# Redesigning an Antibody Against an Anti-Sigma Factor Antagonist, Step by Step

The target is an anti-sigma factor antagonist from Actinoplanes aureus, possibly one domain of it.

Target sequence: MPAGIGATAIATVTEDRSDVAVLHLRGELDADTAPQLQATLSQLLERPVPRIVVDLTALKFCDSVGLSALITSRQVILARGGWLRLAGANPFLAALLDTVGLSTYFPTFPSVAAALDA

Starting antibody, VH and VL, with residues counted sequentially along each chain: VH: DVQLQESGPSLVKPSQTLSLTCSVTGDSITQYLISWIRKFPGNRLEYMGYVLGSLFGGYNPSLKSRISITRDTSKNQYYLDLNSVTTEDTATYYCANEIFDYWGQGTLVTVSA VL: DIVLTQSPATLSVTPGNSVSLSCRASQSVVYALHWYQQKSHESPRLLIKARDIRASGIPSRFSGSGSGTDFTLSINSVETEDFGMYFCQQAFYQPQTFGGGTKLEIK

Predicted starting complex, target first:
């Protein structure tokens, strides 16, 4: 019942190789949209060993509230032996991640294909 | 293995700033997500917040106006500052790593006039 | 904030018997639920991570189960070294929160 916040507005999921989920983000990730992302992530985190590529290709903006959702999900994923990789950040978002020191915390890749092949 | 250790004063007066250090040793010198947790008398645990990198962190809203968690990357040390303390801030303070499998030994801080 | 309610508050058990400790979340935390043991004058010790994965070095008599809002820590054949406090923690929503604890004591 998150009416007005469509699942396809911020996050959609596709499967790759039967054991990797690709989480496609689009638009803006902030306090208003982070709950939708968390709901989608909660379903992915039910996997025994979650392996997730976060596709940032269509993501235009991400603030600290949005990044916190990815950080808490990664903590759960690591506890279960999985991984979370970021892919396809535009130049401004990539620079943001580097500036705040998150480029070494999140493994980052230029494309979804590169993240899948890592 | 990773080792964490808290250090700082054991006694702080009301209205002052409580300042603690978490020193991390024993593993890669890569950047860590470090959390601060405290345990009150009576066995209640409270997650205080975390820091990741130099500019990114998250704080418990109940502490947001008073708390700062920072890092010195050259020393692999993490800092907790809690402003305007009261006797209600008397607790044992811990730092812990991202997945909570390593905790410091804890340091008891008493806030008393 | 997500409230974690642990029950019972105190559990008296004779060594050799089995026990179950309950942690209920005010809303689903999926399986981002961790269990800790804390003995007097010690730091918390991670027992079970992510609902049901034993942390390194934890004896097989400890196990976790549950889903969504209701979680259980089971200790089969309690040993004397198991007495102490047990806490659950949710780590999915900010702020992360802990339960109030269950004290496990000798009967």
């Amino acid at each position: 019942m998150p009416a007005g916040i469509g699942a396809t507005a911020i996050a959609t999921v596709t499967e790759d190789r039967s054991d990797v989920a690709v989480l496609h983000l689009r638009g803006e990730l902030d306090a208003d949209t982070a709950p939708q992302l968390q709901a989608t992530l909660s379903q992915l985190l039910e996997r025994p060993v979650p392996r997730i590529v976060v596709d940032l290709t269509a993501l235009k903006f991400c603030d600290s509230v949005g990044l916190s959702a990815l950080i808490t999900s990664r903590q759960v994923i690591l506890a279960r032996g999985g991984w979370l990789r970021l892919a396809g950040a535009n130049p401004f978002l990539a620079a943001l991640l580097d500036t705040v020191g998150l480029s070494t915390y999140f493994p980052t890749f230029p494309s979804v294909a590169a993240a899948l092949d890592a | 293995d990773v080792q964490l250790q808290e250090s700082g004063p054991s006694l702080v007066k009301p209205s002052q700033t409580l300042s603690l250090t978490c020193s991390v040793t024993g593993d890669s010198i890569t950047q860590y997500l470090i959390s601060w947790i405290r345990k009150f008398p009576g066995n209640r645990l409270e997650y205080m917040g975390y820091v990741l990198g130099s500019l990114f962190g998250g704080y418990n809203p109940s502490l947001k106006s008073r708390i700062s968690i920072t890092r010195d990357t050259s020393k692999n040390q993490y800092y907790l500052d809690l402003n305007s303390v009261t006797t209600e801030d008397t607790a044992t303070y811990y730092c812990a790593n991202e997945i909570f499998d390593y905790w410091g030994q804890g340091t008891l801080v008493t806030v008393s006039a | 904030d997500i409230v974690l309610t642990q029950s019972p508050a105190t559990l008296s058990v004779t060594p050799g018997n089995s026990v179950s400790l309950s942690c209920r979340a005010s809303q689903s935390v999926v399986y981002a639920l961790h269990w800790y043991q804390q003995k007097s004058h010690e730091s918390p010790r991670l027992l079970i991570k992510a609902r049901d994965i034993r942390a390194s070095g934890i004896p097989s008599r400890f196990s976790g189960s549950g889903s969504g809002t209701d979680f259980t820590l089971s200790i089969n054949s309690v040993e004397t070294e198991d007495f102490g406090m047990y806490f659950c923690q949710q780590a999915f929503y900010q702020p992360q929160t802990f339960g109030g604890g269950t004290k496990l004591e000798i009967k």

Every structure and every binding outcome below is computed; nothing was measured in the lab.

## 1. VH L33T and E98D, with VL V30L

Would it be possible to tell how binding shifts, if at all, with VH L33T, VH E98D and VL V30L together?

Prediction: It shifts plainly downward, so the parent sequence stays as it was. In CDR-H1, VH Leu33 lies against target Tyr105, and Thr33 hardly reaches it. In CDR-H3, VH Glu98 has a salt bridge with target Arg74, contacts with Gln75 and Tyr105, and a backbone hydrogen bond to Gln75. Asp98 keeps the salt bridge but loses that backbone bond. In CDR-L1, VL Leu30 keeps Val30's contact with target Ser42 and adds Glu46. The shorter side chains in VH may cost contact, but the three substitutions can't be separated.

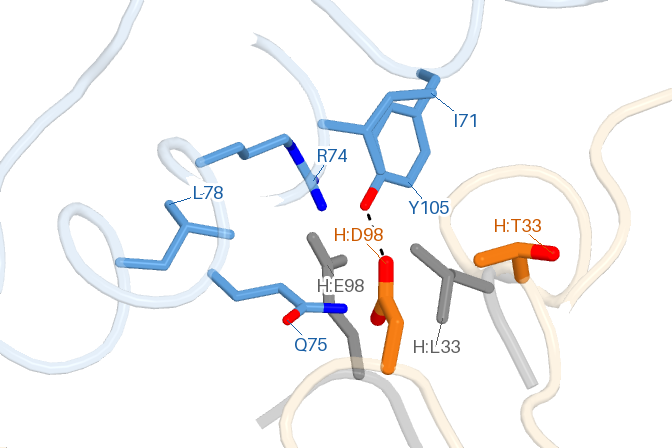
VH L33T and E98D near target Arg74, Gln75 and Tyr105, with the old side chains in gray, the new ones in orange and the target's residues in blue. The close-ups each come from a single predicted structure, whose polar contacts are dashed; the discussion ignores those that don't recur across predictions.

## 2. VH I99Y, with VL V30N and Y31E

Weaker or stronger: the binder with VH I99Y, VL V30N and VL Y31E?

Prediction: Neither; it comes out about level, and the parent sequence is kept. VH residue 99, in CDR-H3, makes only marginal contact as either Ile or Tyr. In CDR-L1, VL Asn30 replaces Val30's nonpolar contact with target Ser42 by a hydrogen bond. VL Tyr31 touches target Leu45, Glu46 and Arg80 and hydrogen-bonds to the backbone of Glu46; Glu31 gives all that up for a salt bridge with Arg80. Opposite charges may offset the lost aromatic surface, though the trio hides each individual effect.

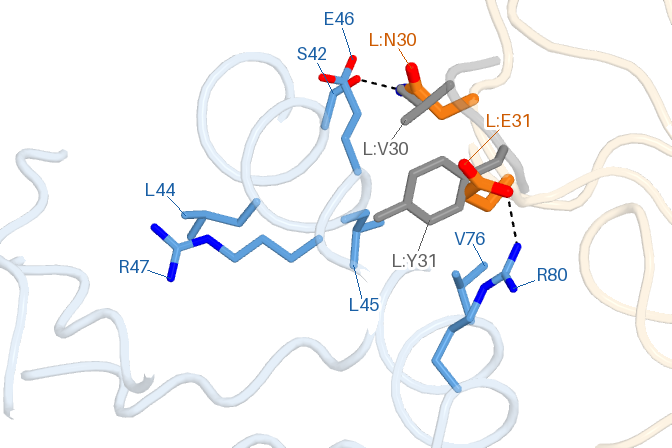
VL V30N and Y31E beside target Ser42, Glu46 and Arg80.

## 3. VH G57I

Briefly: VH G57I and binding?

Prediction: No real effect, and the parent sequence is unchanged. VH Gly57, in CDR-H2, has no steady contact with the target, and neither does Ile57. The one recorded difference is elsewhere, where VL Lys49 loses its contact with target Ala79. A side chain that meets nothing on the target probably has little to offer, even when it is larger and more greasy.

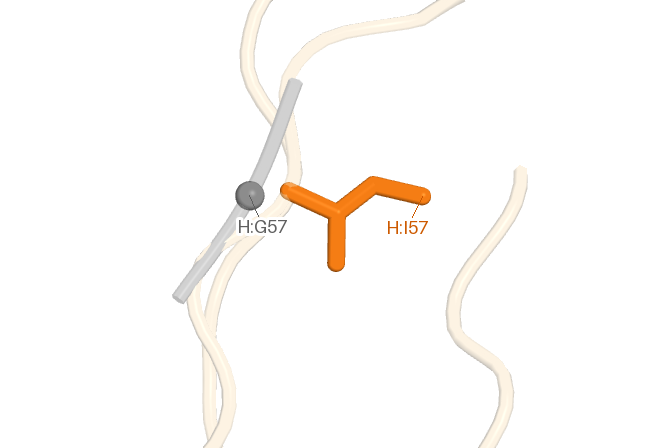
VH G57I, with no target residue close enough to be drawn.

## 4. VL F92Y

Would it be possible to say how binding shifts, if at all, with VL F92Y?

Prediction: It doesn't shift noticeably, and the parent sequence stays. In CDR-L3, VL Phe92 rests against target Gln38, Ser42 and Leu45, while its backbone hydrogen-bonds to Thr72. Tyr92 keeps the Leu45 contact and the backbone bond, loses the contact with Ser42, and gains a side-chain hydrogen bond to the backbone of Gln38. The added hydroxyl probably pays for the contact it displaces.

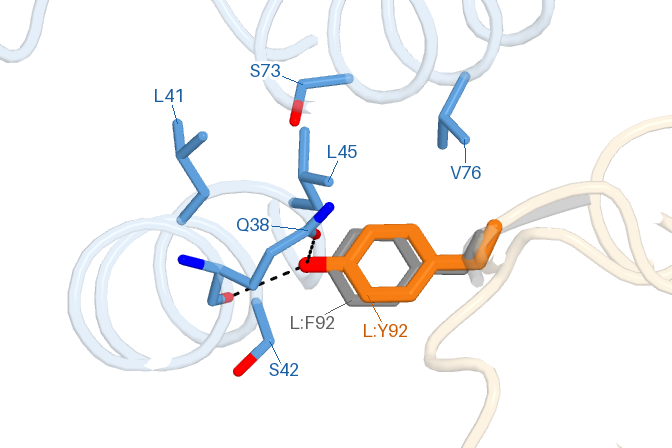
VL F92Y beside target Gln38, Ser42 and Leu45.

## 5. VH Q31H and Y50V, with VL A32W

Weaker or stronger: the binder with VH Q31H, VH Y50V and VL A32W?

Prediction: Weaker, by a large margin, so the parent sequence stands. Before the change, VH Gln31 in CDR-H1 only grazes target Thr104. VH Tyr50 in CDR-H2 hydrogen-bonds to Ser68 and lies against Ile71, and VL Ala32 in CDR-L1 sits on Val76. The model doesn't settle on a reliable arrangement for the new version, so its contacts can't be read. Replacing small Ala32 with bulky Trp is one possible source of trouble, but losing Tyr50 is another, and nothing here separates them.

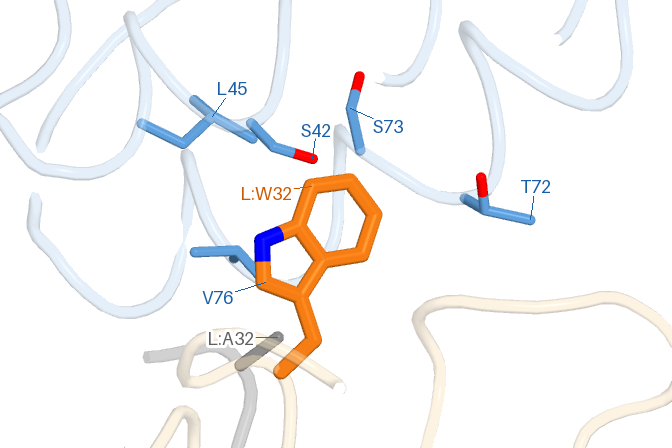
VL A32W in the region of target Ser42, Leu45 and Val76.

## 6. VL Y93L

Briefly: VL Y93L and binding?

Prediction: About the same, with no change to the parent sequence. VL Tyr93, in CDR-L3, lies against target Gln38, and Leu93 only grazes it. Nearby contacts reshuffle: VL Tyr31 gains Val76 and VL Ala50 gains Ala79, while VL Phe92 loses Gln38 and Leu45 and VH Phe56 loses Leu102. The aromatic ring at position 93 is probably not essential, since giving it up costs little overall.

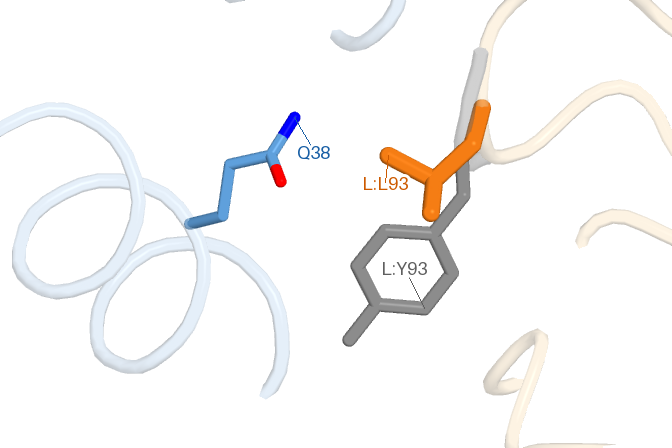
VL Y93L beside target Gln38.

## 7. VH L52I

Would it be possible to say how binding shifts, if at all, with VH L52I?

Prediction: It shifts plainly upward, and Ile52 joins the parent sequence. VH Leu52, in CDR-H2, touches target Ile71, Leu102 and Tyr105, and Ile52 touches the same three. The only recorded gain is at VH Leu33, which now also meets Gln75. Both side chains are nonpolar and similar in size, so the contacts explain little of the predicted gain.

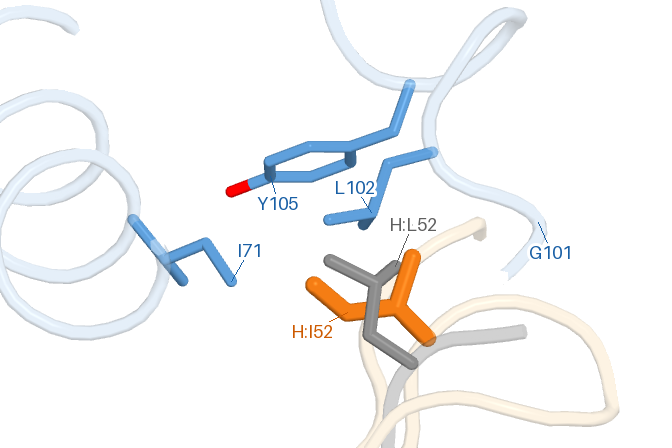
VH L52I among target Ile71, Leu102 and Tyr105.

## 8. VL F92Y, on the updated parent sequence

Weaker or stronger: the binder with VL F92Y, now that VH Ile52 is in place?

Prediction: Neither; it is about level again, and Phe92 is retained. In this parent sequence, VL Phe92 touches target Ser42 and Leu45. Tyr92 keeps Leu45, loses Ser42 and hydrogen-bonds through its side chain to the backbone of Gln38. As on the earlier background, a new polar bond seems to balance a lost contact.

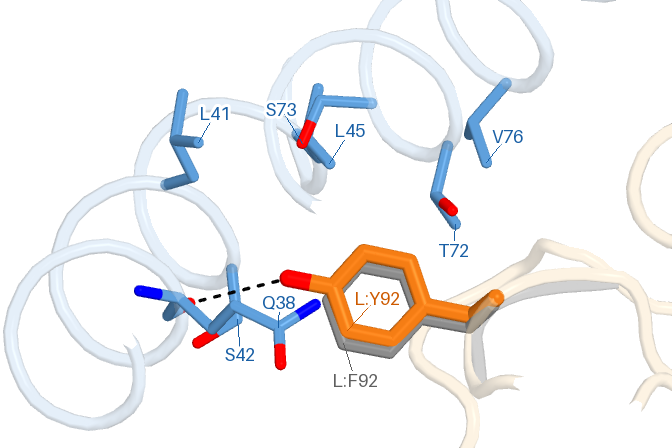
VL F92Y on the updated background, near target Gln38, Ser42 and Leu45.

## 9. VL A50R

Briefly: VL A50R and binding?

Prediction: Impairs it severely, so Ala50 stays in the parent sequence. VL Ala50, in CDR-L2, sits close against target Arg80, and its backbone hydrogen-bonds to that same residue. With Arg50 the model finds no dependable placement, so there are no new contacts to interpret. A likely reason is size: a long side chain has to fit where a very small one sat tight against the target.

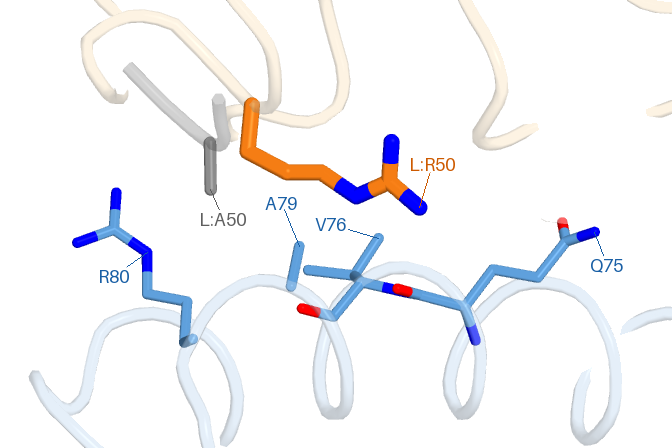
VL A50R near target Val76, Ala79 and Arg80.

## 10. VH G53S

Would it be possible to say how binding shifts, if at all, with VH G53S?

Prediction: It shifts plainly upward, and Ser53 enters the parent sequence beside Ile52. VH Gly53, in CDR-H2, has no steady contact with the target. Ser53 hydrogen-bonds through its side chain to the backbone of target Val100 and also touches Gly101. A small polar group that reaches exposed backbone is a plausible source of the gain.

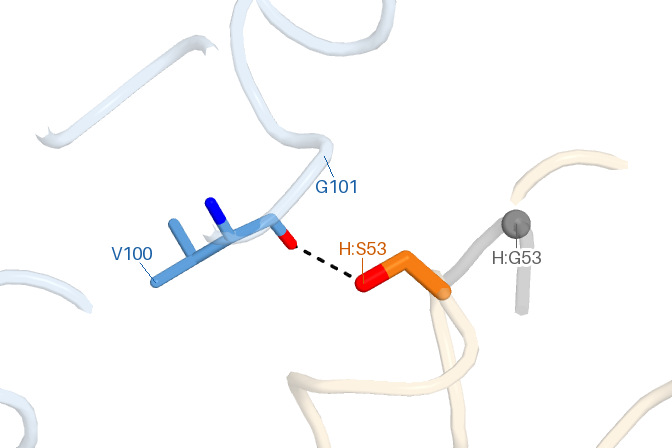
VH G53S beside target Val100 and Gly101.

## 11. VL A50E

Weaker or stronger: the binder with VL A50E?

Prediction: Weaker, plainly, and the parent sequence keeps Ala50. VL Ala50 touches target Ala79 and Arg80 and holds Arg80 with a backbone hydrogen bond. Glu50 adds contact with Val76 but loses that bond, and no salt bridge with Arg80 appears despite the opposite charges. Contacts made by VH Leu33, VL Val30 and VL Ala32 also drop away. Size again seems the likelier problem, since a favorable charge doesn't rescue the position.

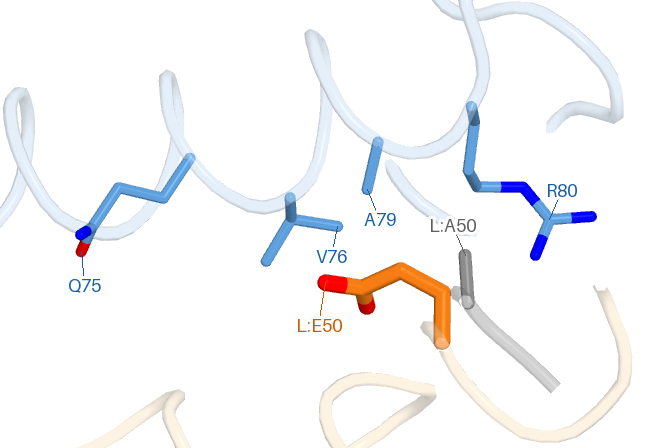
VL A50E near target Val76, Ala79 and Arg80.

## 12. VH L55R

Briefly: VH L55R and binding?

Prediction: No clear effect, so Leu55 remains in the parent sequence. VH Leu55, in CDR-H2, rests on target Val100. Arg55 still does, and its side chain adds a hydrogen bond to the backbone of Thr99. The extra bond brings no visible benefit, perhaps because it is offset by the cost of burying part of a charged side chain.

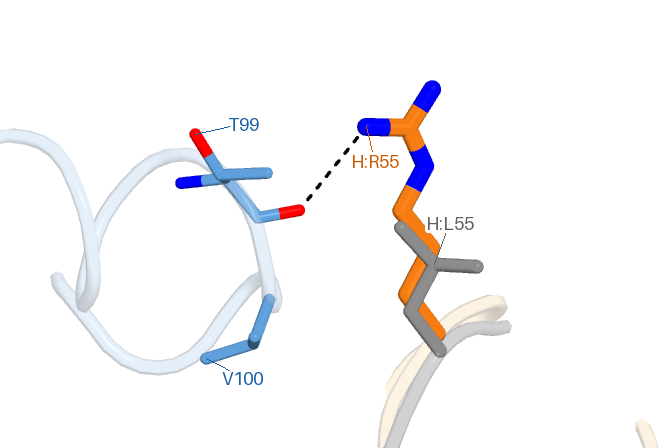
VH L55R beside target Thr99 and Val100.

## 13. VH E98H

Would it be possible to say how binding shifts, if at all, with VH E98H?

Prediction: It shifts plainly downward, and the parent sequence keeps Glu98. His98 retains the backbone hydrogen bond to target Gln75 but loses the salt bridge with Arg74, the hydrogen bond to Tyr105 and the close contacts with Gln75 and Tyr105. A new hydrogen bond from VL Tyr31 to the backbone of Arg47 doesn't make up for this. The simplest inference is that His lacks the negative charge that suits Arg74.

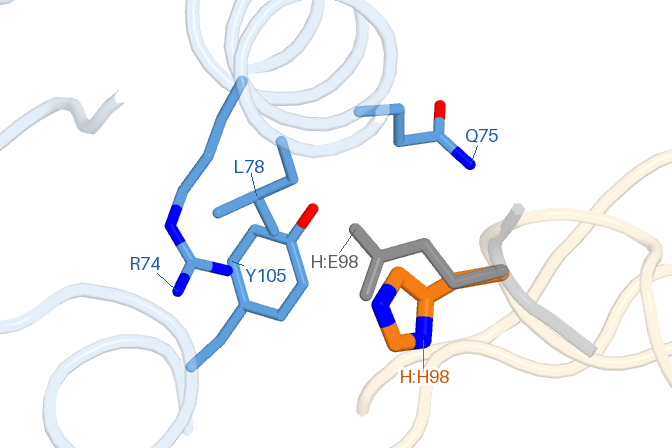
VH E98H near target Arg74, Gln75 and Tyr105.

## 14. VH L33W

Weaker or stronger: the binder with VH L33W?

Prediction: Weaker, by a large margin, so Leu33 stays in the parent sequence. VH Leu33 touches target Gln75 and Tyr105, and Trp33 touches both and Ile71 as well. Yet VH Tyr32 loses Tyr105, VL Val30 loses Glu46 and VL Phe92 loses Ser42. Trp is much larger than Leu, and it may gain its own contact by disturbing its neighbors.

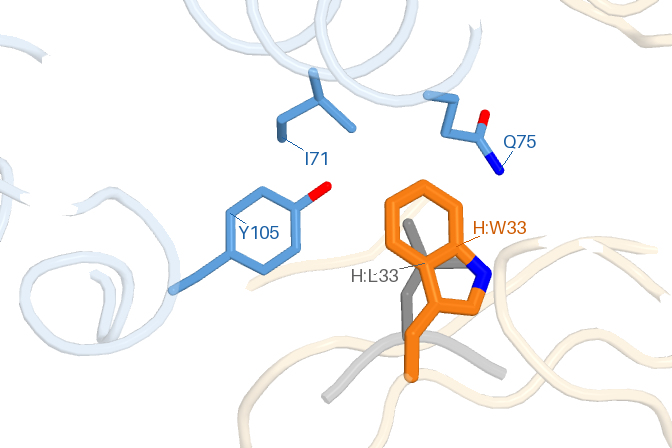
VH L33W among target Ile71, Gln75 and Tyr105.

## 15. VL Y31R, A91L and Q96Y

Briefly: VL Y31R, A91L and Q96Y together, and binding?

Prediction: Improves it plainly, and all three enter the parent sequence. In CDR-L1, Arg31 keeps contact with target Glu46 and Arg80 but gives up Leu45, Pro50 and Val76, and it puts like charge near Arg80. In CDR-L3, residue 91 makes only slight contact before and after. Gln96 barely meets Gln75, whereas Tyr96 lies against Thr72 and Gln75 and hydrogen-bonds to Gln75. The larger aromatic side chain at 96 may contribute, but no variant isolates it.

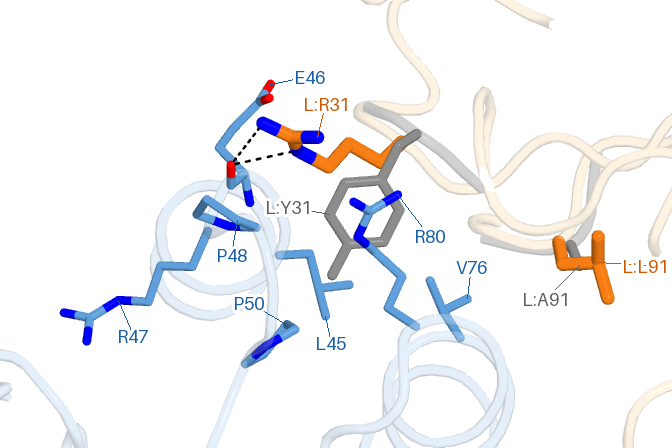
VL Y31R and A91L, with target Glu46, Val76 and Arg80 among the residues drawn.

## 16. VH E98S

Would it be possible to say how binding shifts, if at all, with VH E98S?

Prediction: It shifts plainly downward, and Glu98 stays in the parent sequence. Ser98 keeps only the backbone hydrogen bond to target Gln75; the salt bridge with Arg74 and the contacts with Tyr105 are gone. VH Tyr32 also loses Tyr105 and VH Ser53 loses Gly101, while VH Leu55 gains Thr99. Ser is small and uncharged, so it probably can't replace what Glu gives Arg74.

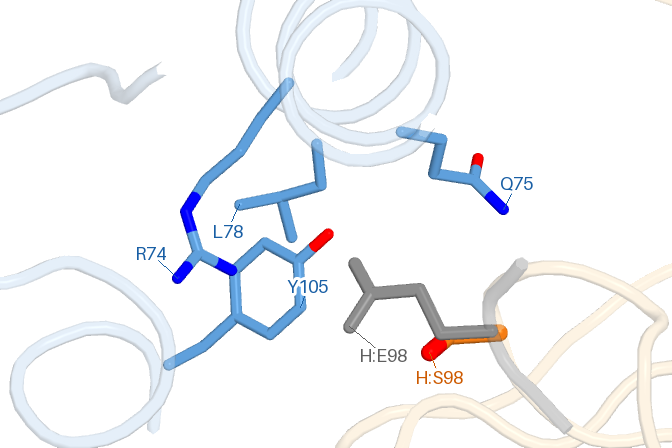
VH E98S near target Arg74, Gln75 and Tyr105.

## 17. VH I52F

Weaker or stronger: the binder with VH I52F?

Prediction: Weaker, by a large margin, so Ile52 is kept. Phe52 still touches target Leu102 and Tyr105 and adds Gly101, but it loses Ile71. VH Leu33 loses Gln75 and VH Ser53 loses Gly101. The bulkier ring probably fits poorly where the compact Ile sat.

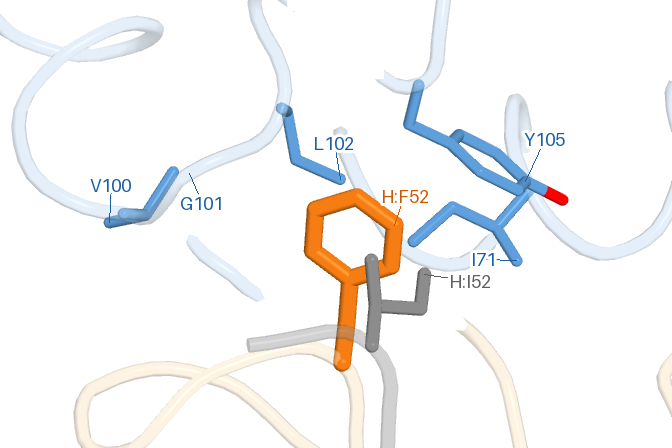
VH I52F among target Ile71, Gly101, Leu102 and Tyr105.

## The final sequence

The best design is the parent sequence after the last step. It carries VH L52I and G53S with VL Y31R, A91L and Q96Y, and it is predicted to bind far better than the start.

Final antibody, VH and VL: VH: DVQLQESGPSLVKPSQTLSLTCSVTGDSITQYLISWIRKFPGNRLEYMGYVISSLFGGYNPSLKSRISITRDTSKNQYYLDLNSVTTEDTATYYCANEIFDYWGQGTLVTVSA VL: DIVLTQSPATLSVTPGNSVSLSCRASQSVVRALHWYQQKSHESPRLLIKARDIRASGIPSRFSGSGSGTDFTLSINSVETEDFGMYFCQQLFYQPYTFGGGTKLEIK

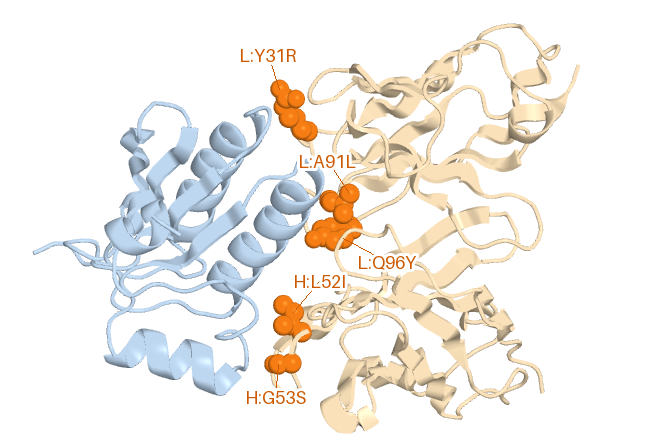
The whole final complex, with the target in pale blue, the binder in pale orange and the side chains that differ from the start as orange spheres.

## What this target wants from a binder

The predictions favor a VH that sets compact nonpolar side chains against target Ile71, Leu102 and Tyr105. At VH 52, Ile is preferred to Leu, and Phe is strongly disfavored. VH 33 suits Leu; Trp is too much, and Thr fared poorly only in company. VH 53 rewards a small polar side chain that can reach the backbone of Val100.

VH 98 wants Glu, opposite target Arg74. His and Ser each weaken predicted binding alone, and Asp did so as part of a trio, so a negative charge may not be enough.

In VL, position 50 should stay small beside Arg80, since both Arg and Glu hurt there. VL 92 accepts Phe or Tyr, and VL 93 tolerates Leu. Tyr at VL 96 looks promising against Thr72 and Gln75, and Arg at VL 31 is at least compatible with it, but those two arrived together with Leu91. VL Asp52 forms a salt bridge with Arg80 that was never tested, so keeping it is a sensible default.

What to avoid, on these predictions, is bulk at tightly packed positions and the loss of Glu98. Extra contacts alone are a poor guide, because a larger side chain can gain its own while costing its neighbors theirs.